# Side-chain swaps in a minibinder against a MOSC domain-containing protein

Target, a MOSC domain-containing protein: MRSFPVTIELLLASPRSRYEGRPGDGPLPADGPETPSSIEIRAGLGVVGDRYYAKPAHRAASVTLMAMESLDYVTAALSLDQTPDAAATRRNIMLRGFPVDELRGASFSLDSGDGPVRFRGNRPANPCAWMDVVLADGAFRALRGRGGMRCEPLTSGRLSLGPATLALEG

Starting binder: QKDREERILERIAEYYALSIRVKIKQLVKLESSGNGNGNEVRELRKEIERLIEEFIEMAAELEKLRKR

Co-folded model of the target and the binder:
Amino acid sequence: MRSFPVTIELLLASPRSRYEGRPGDGPLPADGPETPSSIEIRAGLGVVGDRYYAKPAHRAASVTLMAMESLDYVTAALSLDQTPDAAATRRNIMLRGFPVDELRGASFSLDSGDGPVRFRGNRPANPCAWMDVVLADGAFRALRGRGGMRCEPLTSGRLSLGPATLALEG
Amino acid sequence: QKDREERILERIAEYYALSIRVKIKQLVKLESSGNGNGNEVRELRKEIERLIEEFIEMAAELEKLRKR
């Protein structure tokens, strides 16, 4: 088992899917605050309060992770003045310091101070056409292979913003 | 397994280099345009310095792995 220092820069839990219909029509409005300072994860179920929580169709993919460096890549590739808003990715956990897209097929944990929460990285979180609207024109293509990971939570626990440890199980 | 660890460390090093480059460009724009306040510039400079130190440590770790 090998550990890596990371930083959790954004946590998202939203009861509402907002990217419905045509991307050109823009996202649906938020139903209250969506980016808390901590989230509760339940094994086999997902993020408490999130749209994917306890949904049978999403059991293997109820928690989505993405690297902040994917947004840095978009910023550089498109010569943007500002890094796009990480909340617009709609990923549950945005972290810096680890290549999240390498987690396919891996078991790993995140520990932000309240004990490790274990996950399995099951399949890529592919970007969609909404990325061109909500992040930046050209972001959809720029995020190819960099969209993050759809994960299954294997244990329950709390994750909080700030420094954390990612432990990759060998 | 050494091959996977080496690939991951290589990607982490690439991530540090990318983040540092993007943030330095942001710092230059803030300083040259006068748009950033002194606290914003200072905090961004501190973040860049931290990333550079972490990058140096990660690069050294990668070199040790490659020699084993």
């Amino acid at each position: 088992m090998r550990s890596f220092p990371v930083t959790i820069e954004l946590l998202l839990a939203s009861p509402r899917s907002r990217y419905e219909g045509r991307p050109g029509d823009g996202p649906l409005p938020a139903d209250g605050p969506e980016t808390p300072s901590s989230i509760e994860i339940r094994a086999g179920l997902g993020v408490v309060g999130d749209r994917y929580y306890a949904k049978p169709a999403h059991r293997a993919a109820s928690v989505t992770l993405m690297a902040m460096e994917s947004l840095d890549y978009v910023t550089a590739a498109l010569s943007l003045d500002q890094t796009p808003d990480a909340a617009a990715t709609r990923r549950n956990i945005m972290l810096r310091g680890f290549p999240v897209d390498e987690l396919r097929g891996a078991s790993f944990s995140l520990d932000s101070g309240d004990g490790p929460v274990r996950f399995r990285g099951n399949r890529p979180a592919n970007p969609c056409a909404w990325m061109d609207v909500v992040l930046a024109d050209g972001a959809f293509r720029a995020l190819r292979g960099r969209g993050g990971m759809r994960c299954e939570p294997l244990t329950s626990g709390r994750l909080s913003l700030g420094p954390a440890t990612l432990a990759l199980e060998g | 397994q050494k091959d996977r660890e080496e690939r991951i460390l290589e990607r982490i090093a690439e991530y540090y280099a990318l983040s540092i480059r993007v943030k330095i460009k942001q710092l230059v724009k803030l300083e040259s345009s006068g748009n950033g306040n002194g606290n914003e510039v200072r905090e961004l400079r501190k973040e860049i310095e931290r990333l550079i130190e972490e990058f140096i440590e990660m690069a050294a770790e990668l070199e040790k792995l490659r020699k084993r």

Nothing here was measured: all structures and effects on binding are predictions.

## R11T

Incorporating R11T was predicted to leave affinity about the same. Binder R11, on helix 1, lay against target P99 and formed a salt bridge with target E102. Threonine kept only the proline contact, suggesting that the bridge was dispensable. The starting design remained the parent, the best so far on which each variant was built.

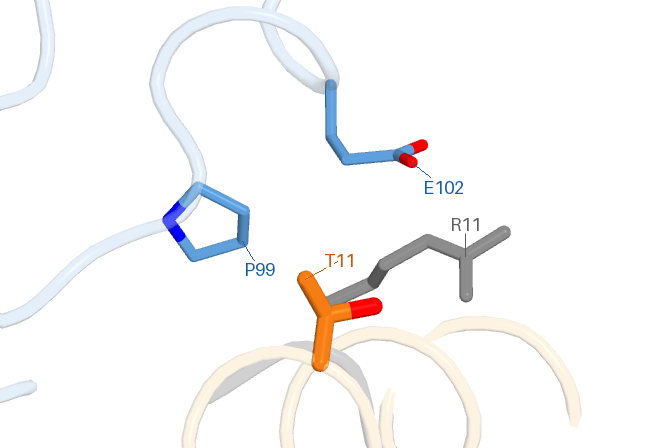
R11T beside target P99 and E102, with the old side chain gray, the new one orange and target residues blue. These views use one predicted model apiece and draw its polar contacts as dashes; some don't hold up in repeat predictions, and the text doesn't count them.

## Y15I, S19K and Q26K

Here Y15I, S19K and Q26K lowered predicted binding sharply. On helix 1, Y15 had covered target A67, E69, F98 and P99, whereas isoleucine reached only E69. The lysines replaced neither S19's hydrogen bonds to target D72 and R96 nor Q26's to target T83. The binder moved, gaining contacts around its R4 and I8 but loosening at its L18 and V22. No single swap could be blamed, and all were dropped.

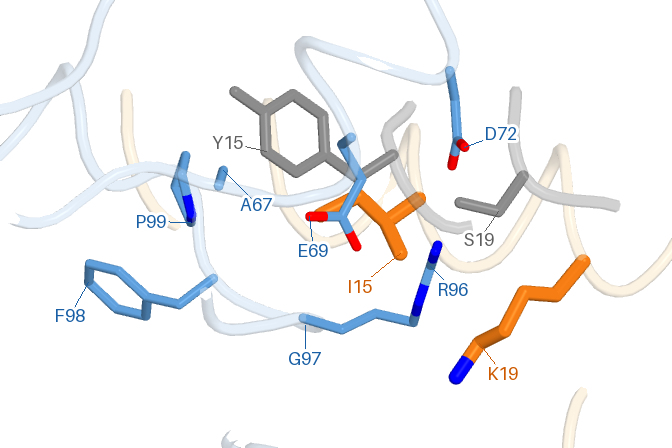
Y15I and S19K with target A67, E69, D72, R96, F98 and P99.

## E5K

Once E5K was made, the modelled binder gripped the target more loosely than the parent did. E5, early in helix 1, had formed a salt bridge with target R2; lysine merely grazed target M1. Binder E61, on helix 2, lost its own bridge to that arginine too. A positive charge probably suited this spot poorly, so E5 stayed.

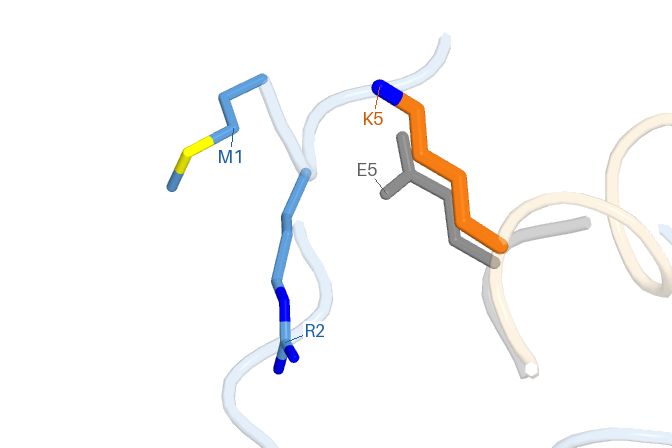
E5K near target M1 and R2.

## R4I, E5W and K29Y

Together, R4I, E5W and K29Y appeared to impair binding in the prediction. Tryptophan lay against target R2, F4 and L168 but gave up the salt bridge. Isoleucine lost R4's hydrogen bond to the target E102 backbone. Farther along helix 1, tyrosine traded K29's bridge to target D81 for contact with target Q82, and binder Q26 let go of target T83. The new packing apparently did not repay the polar losses, and the parent stood.

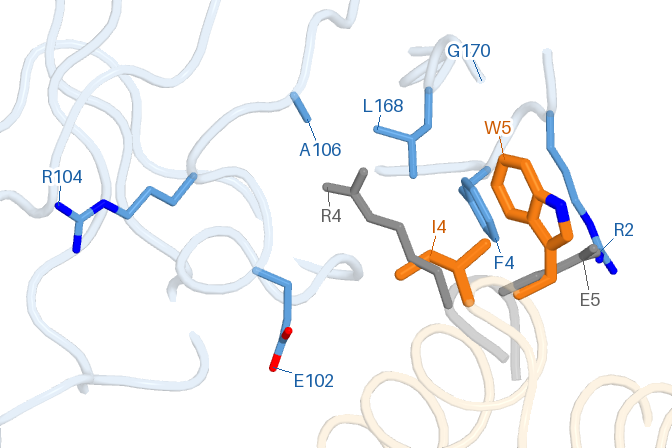
E5W and R4I with target R2, F4, E102, A106 and L168.

## R11N, Y15A and L18Y

Incorporating R11N, Y15A and L18Y was predicted to reduce affinity greatly. The variant could not be placed reliably on the target, so its contacts offered no explanation. Alanine removed the ring that had reached target F98 and P99, while tyrosine added bulk where L18 had met target D72 and Y73. Either might have hurt, as might the asparagine. None was kept.

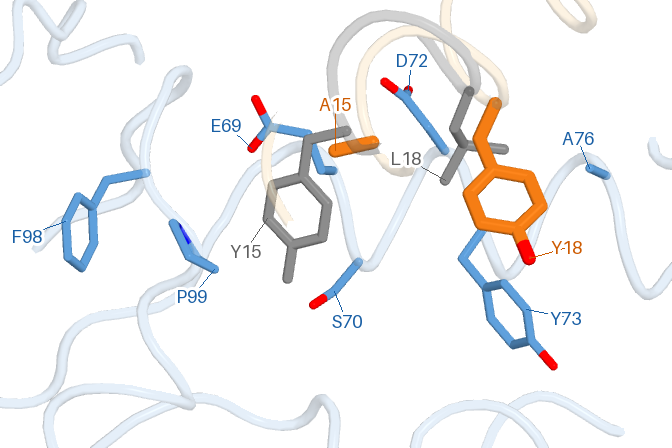
Y15A and L18Y with target E69, D72, Y73, F98 and P99.

## R4L, Y15R and L18R

Here R4L, Y15R and L18R lowered computed binding by a wide margin and were discarded. R15 looked productive, forming a salt bridge with target E69 and a hydrogen bond to the target F98 backbone. However, R18 kept only target Y73, and L4 lost the backbone bond to target E102. As the binder repositioned, its I12 left target F98 and its S19 released target D72 and R96. An attractive new charge pair evidently could not offset the wider disruption.

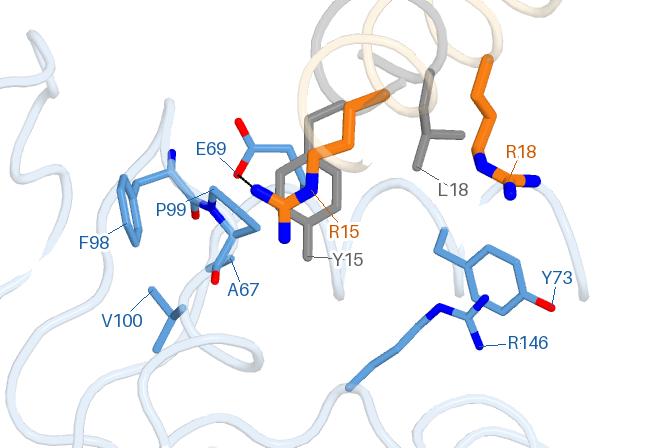
Y15R and L18R with target A67, E69, Y73, F98 and P99.

## K29R

With K29R made, the binder was expected to grip about as tightly as the parent. Arginine preserved the salt bridge to target D81, rested against that residue and hydrogen-bonded to its backbone. The additions brought no clear benefit, perhaps because lysine already supplied the useful charge. K29 stayed.

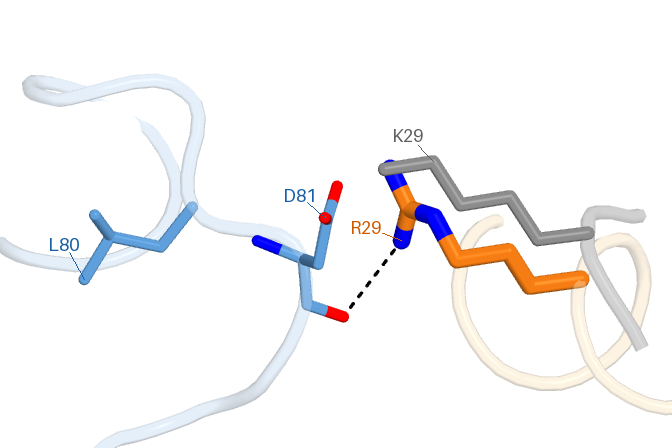
K29R beside target L80 and D81.

## L18R, S19K and K23E

L18R, S19K and K23E appeared to weaken modelled binding. K23E removed a positive charge near target R96, sensible in principle, but none of the new helix 1 side chains held a lasting contact. L18's packing and S19's hydrogen bonds around target D72 disappeared. The binder slid, pulling its V22 off target D72 and T75 despite gains around its R4 and R7. Any benefit of K23E was hidden, and the set was dropped.

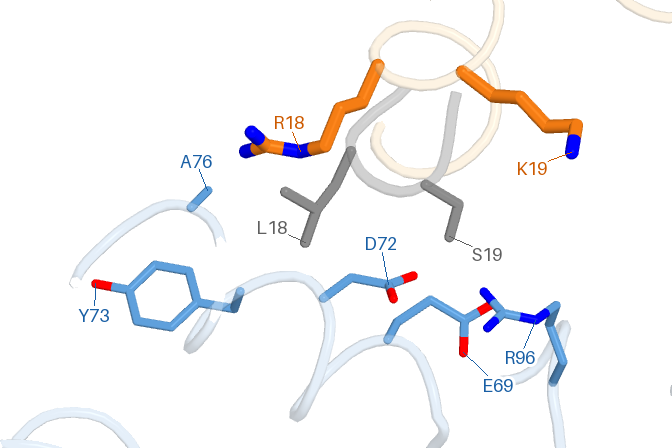
L18R and S19K with target D72, Y73 and R96.

## R4L, L18M and K29R

Incorporating R4L, L18M and K29R was predicted to reduce affinity, so the parent stood. Methionine preserved leucine's contacts with target D72 and Y73, but L4 only brushed target E102 and A106, and R29 missed target D81 this time. Binder I12 lost target F98, and binder S19 lost its hydrogen bonds. Both losses had also accompanied the earlier R4L variant, which cast suspicion on that swap without isolating it.

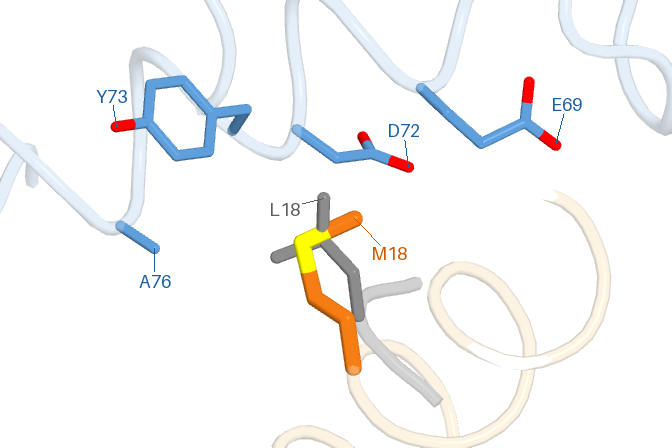
L18M with target E69, D72, Y73 and A76.

## L9D

Here L9D lowered predicted binding and was not kept. L9, on helix 1, had only skimmed target R2 and F4, and aspartate made a salt bridge with that arginine. Binder R4 and I8 gained contacts, but binder I12 lost target F98 and binder Q26 lost target T83. A charge beside a greasy patch can be costly to shield from water, which may have outweighed the bridge.

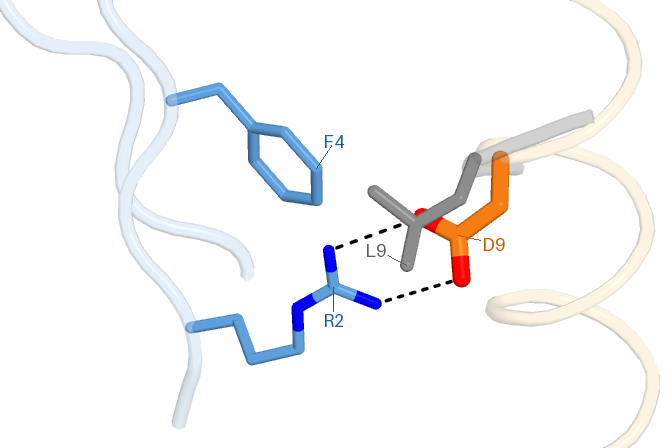
L9D beside target R2 and F4.

## R11E

Once R11E was made, the computed grip was looser than the parent's. Glutamate still touched target P99 but put a negative charge near target E102, and binder Q26's hydrogen bond to target T83 vanished. Since neutral threonine had been tolerated, repulsion was a likelier cause than the missing salt bridge. R11 stayed.

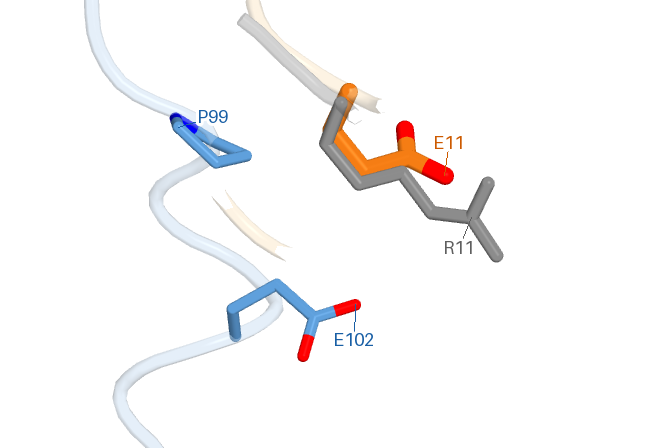
R11E beside target P99 and E102.

## K29E

K29E appeared to impair predicted binding and was dropped. The salt bridge to target D81 disappeared, and glutamate found no other partner. Alongside the tolerated K29R, this suggested that the acidic target loop preferred a positive neighbor.

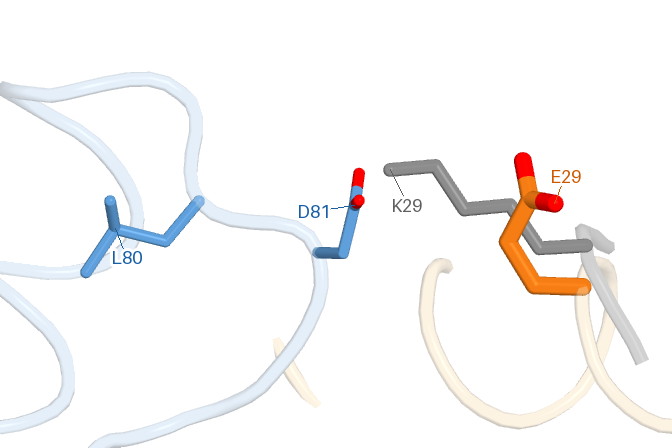
K29E near target L80 and D81.

## Y15M

Incorporating Y15M was predicted to boost affinity, and this variant became the parent. Methionine gave up tyrosine's contact with target A67 but kept target E69, F98 and P99, while binder E5 settled against target R2. A flexible, unbranched, nonpolar chain may have fitted this surface better than a rigid ring. The isoleucine, alanine and arginine tried here had all come with other swaps, so they were not clean comparisons.

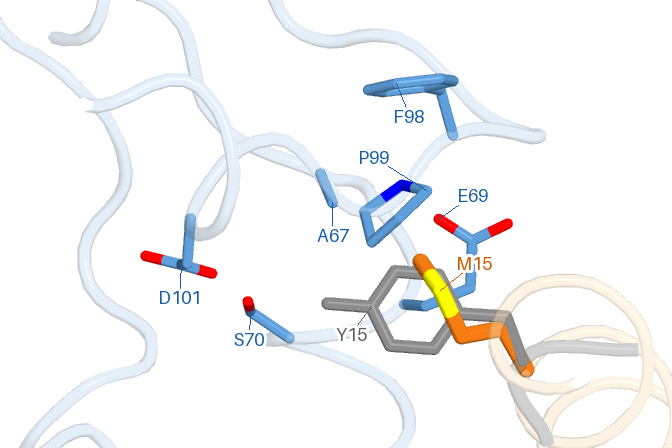
Y15M with target A67, E69, F98 and P99.

## E5V, L9Y and K29R

Here E5V, L9Y and K29R kept modelled binding steady against the M15 parent, which was retained. Valine gave up the salt bridge to target R2, but tyrosine hydrogen-bonded to that arginine and lay against both it and target F4. R29 again engaged target D81, while binder R7 and I8 picked up target E102 and P99, respectively. These gains may have balanced the loss at position 5.

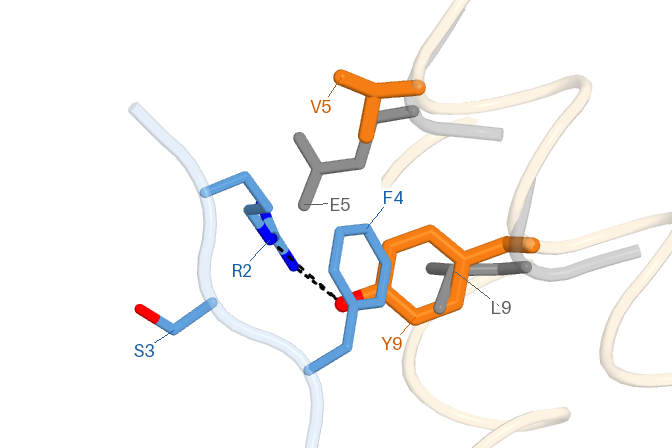
L9Y and E5V beside target R2, S3 and F4.

## L30A, E47Q and E54M

Once L30A, E47Q and E54M were made, the binder was predicted to grip more tightly than the parent, and all were carried forward. On helix 2, E54 had lacked a stable partner, whereas methionine rested against target P5. Binder M58 joined it there, and binder Y16 reached target G97. E47Q removed a negative charge near target E9, while position 30 on helix 1 made no lasting target contact before or after. Added nonpolar packing and reduced repulsion were both plausible causes, but neither was isolated.

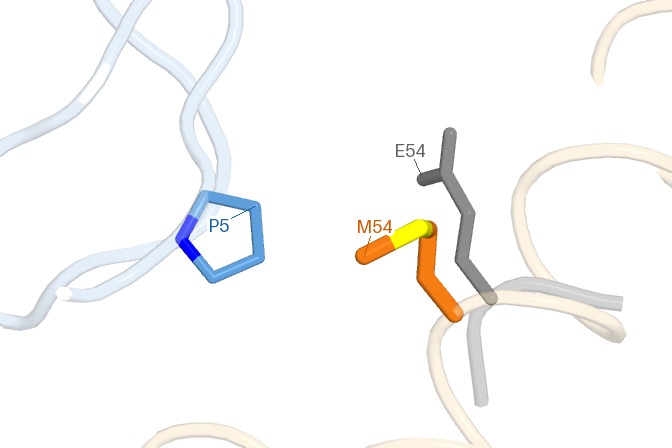
E54M beside target P5.

## E40K

E40K appeared to have no real effect on predicted binding, and the parent stood. Glutamate and lysine alike only grazed target Q82 from helix 2, probably too peripheral a contact for the charge to matter.

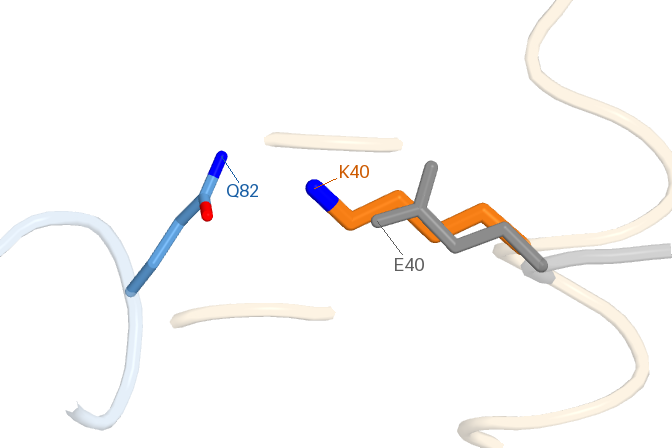
E40K near target Q82.

## R11T, E40K and E61A

Incorporating R11T, E40K and E61A was predicted to leave affinity essentially unchanged, so they were not adopted. Threonine kept target P99 and removed a positive charge that, in this parent, sat near target R146. K40 stayed at the fringe by target Q82. Alanine lost E61's salt bridge to target R2 and just brushed target M1, so that bridge was either minor or compensated for.

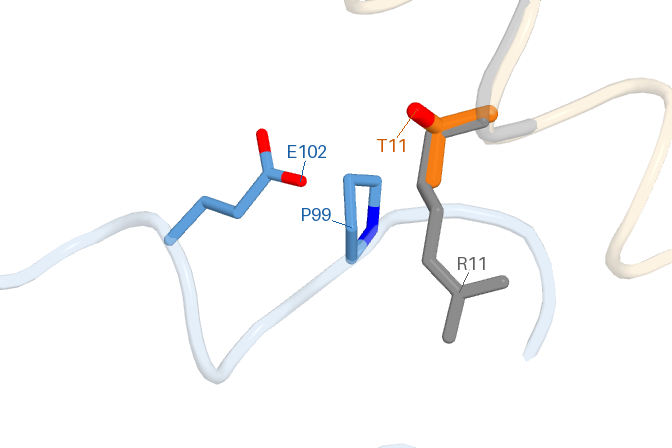
R11T with target P99 and E102.

## R11T

Here R11T alone kept computed binding steady, and R11 stayed. Contact with target P99 survived, and relieving the possible repulsion from target R146 brought no clear gain. As in the starting design, arginine and threonine seemed interchangeable.

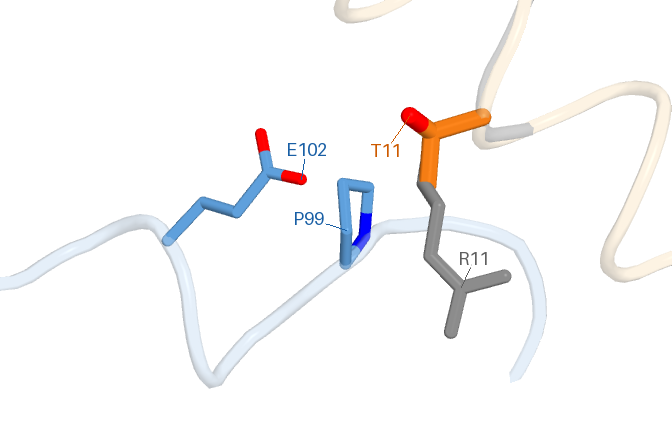
R11T next to target P99 and E102.

## What the predictions favor

The best design carried Y15M, L30A, E47Q and E54M. It had a confidently modelled interface and was predicted to bind better than the start.

Final binder: QKDREERILERIAEMYALSIRVKIKQLVKAESSGNGNGNEVRELRKQIERLIEMFIEMAAELEKLRKR

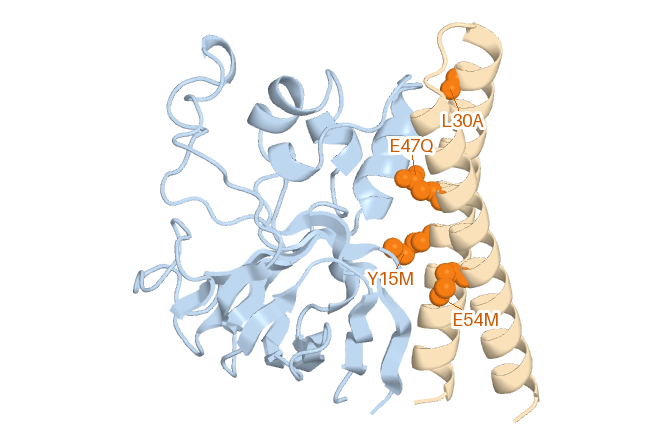
The final complex, with the target pale blue, the binder pale orange and side chains that differ from the start as orange spheres.

The predictions favored a nonpolar face on helix 1, with binder I8, L9, I12 and M15 together covering target F4, F98 and P99. Methionine at 15 was the only swap shown to help on its own. Farther along, the best design kept binder L18 and V22 against target D72, Y73 and T75, a small hydrogen-bonding S19 at target D72 and R96, and Q26 at target T83. Variants with arginine at 18 or lysine at 19 fared worse, though always alongside other swaps.

Around that core, the models favored lysine or arginine at binder position 29 for target D81, and a polar partner for target R2, such as binder E5 or possibly Y9. Helix 2 did better with M54 beside M58 at target P5 and a neutral Q47 near target E9, changes tested only together with L30A. Position 40 tolerated either charge, and position 11 accepted threonine.

The clearest things to avoid were lysine at binder position 5 and acidic side chains at 9, 11 and 29. New salt bridges did not improve predicted binding when existing packing and hydrogen bonds were lost with them.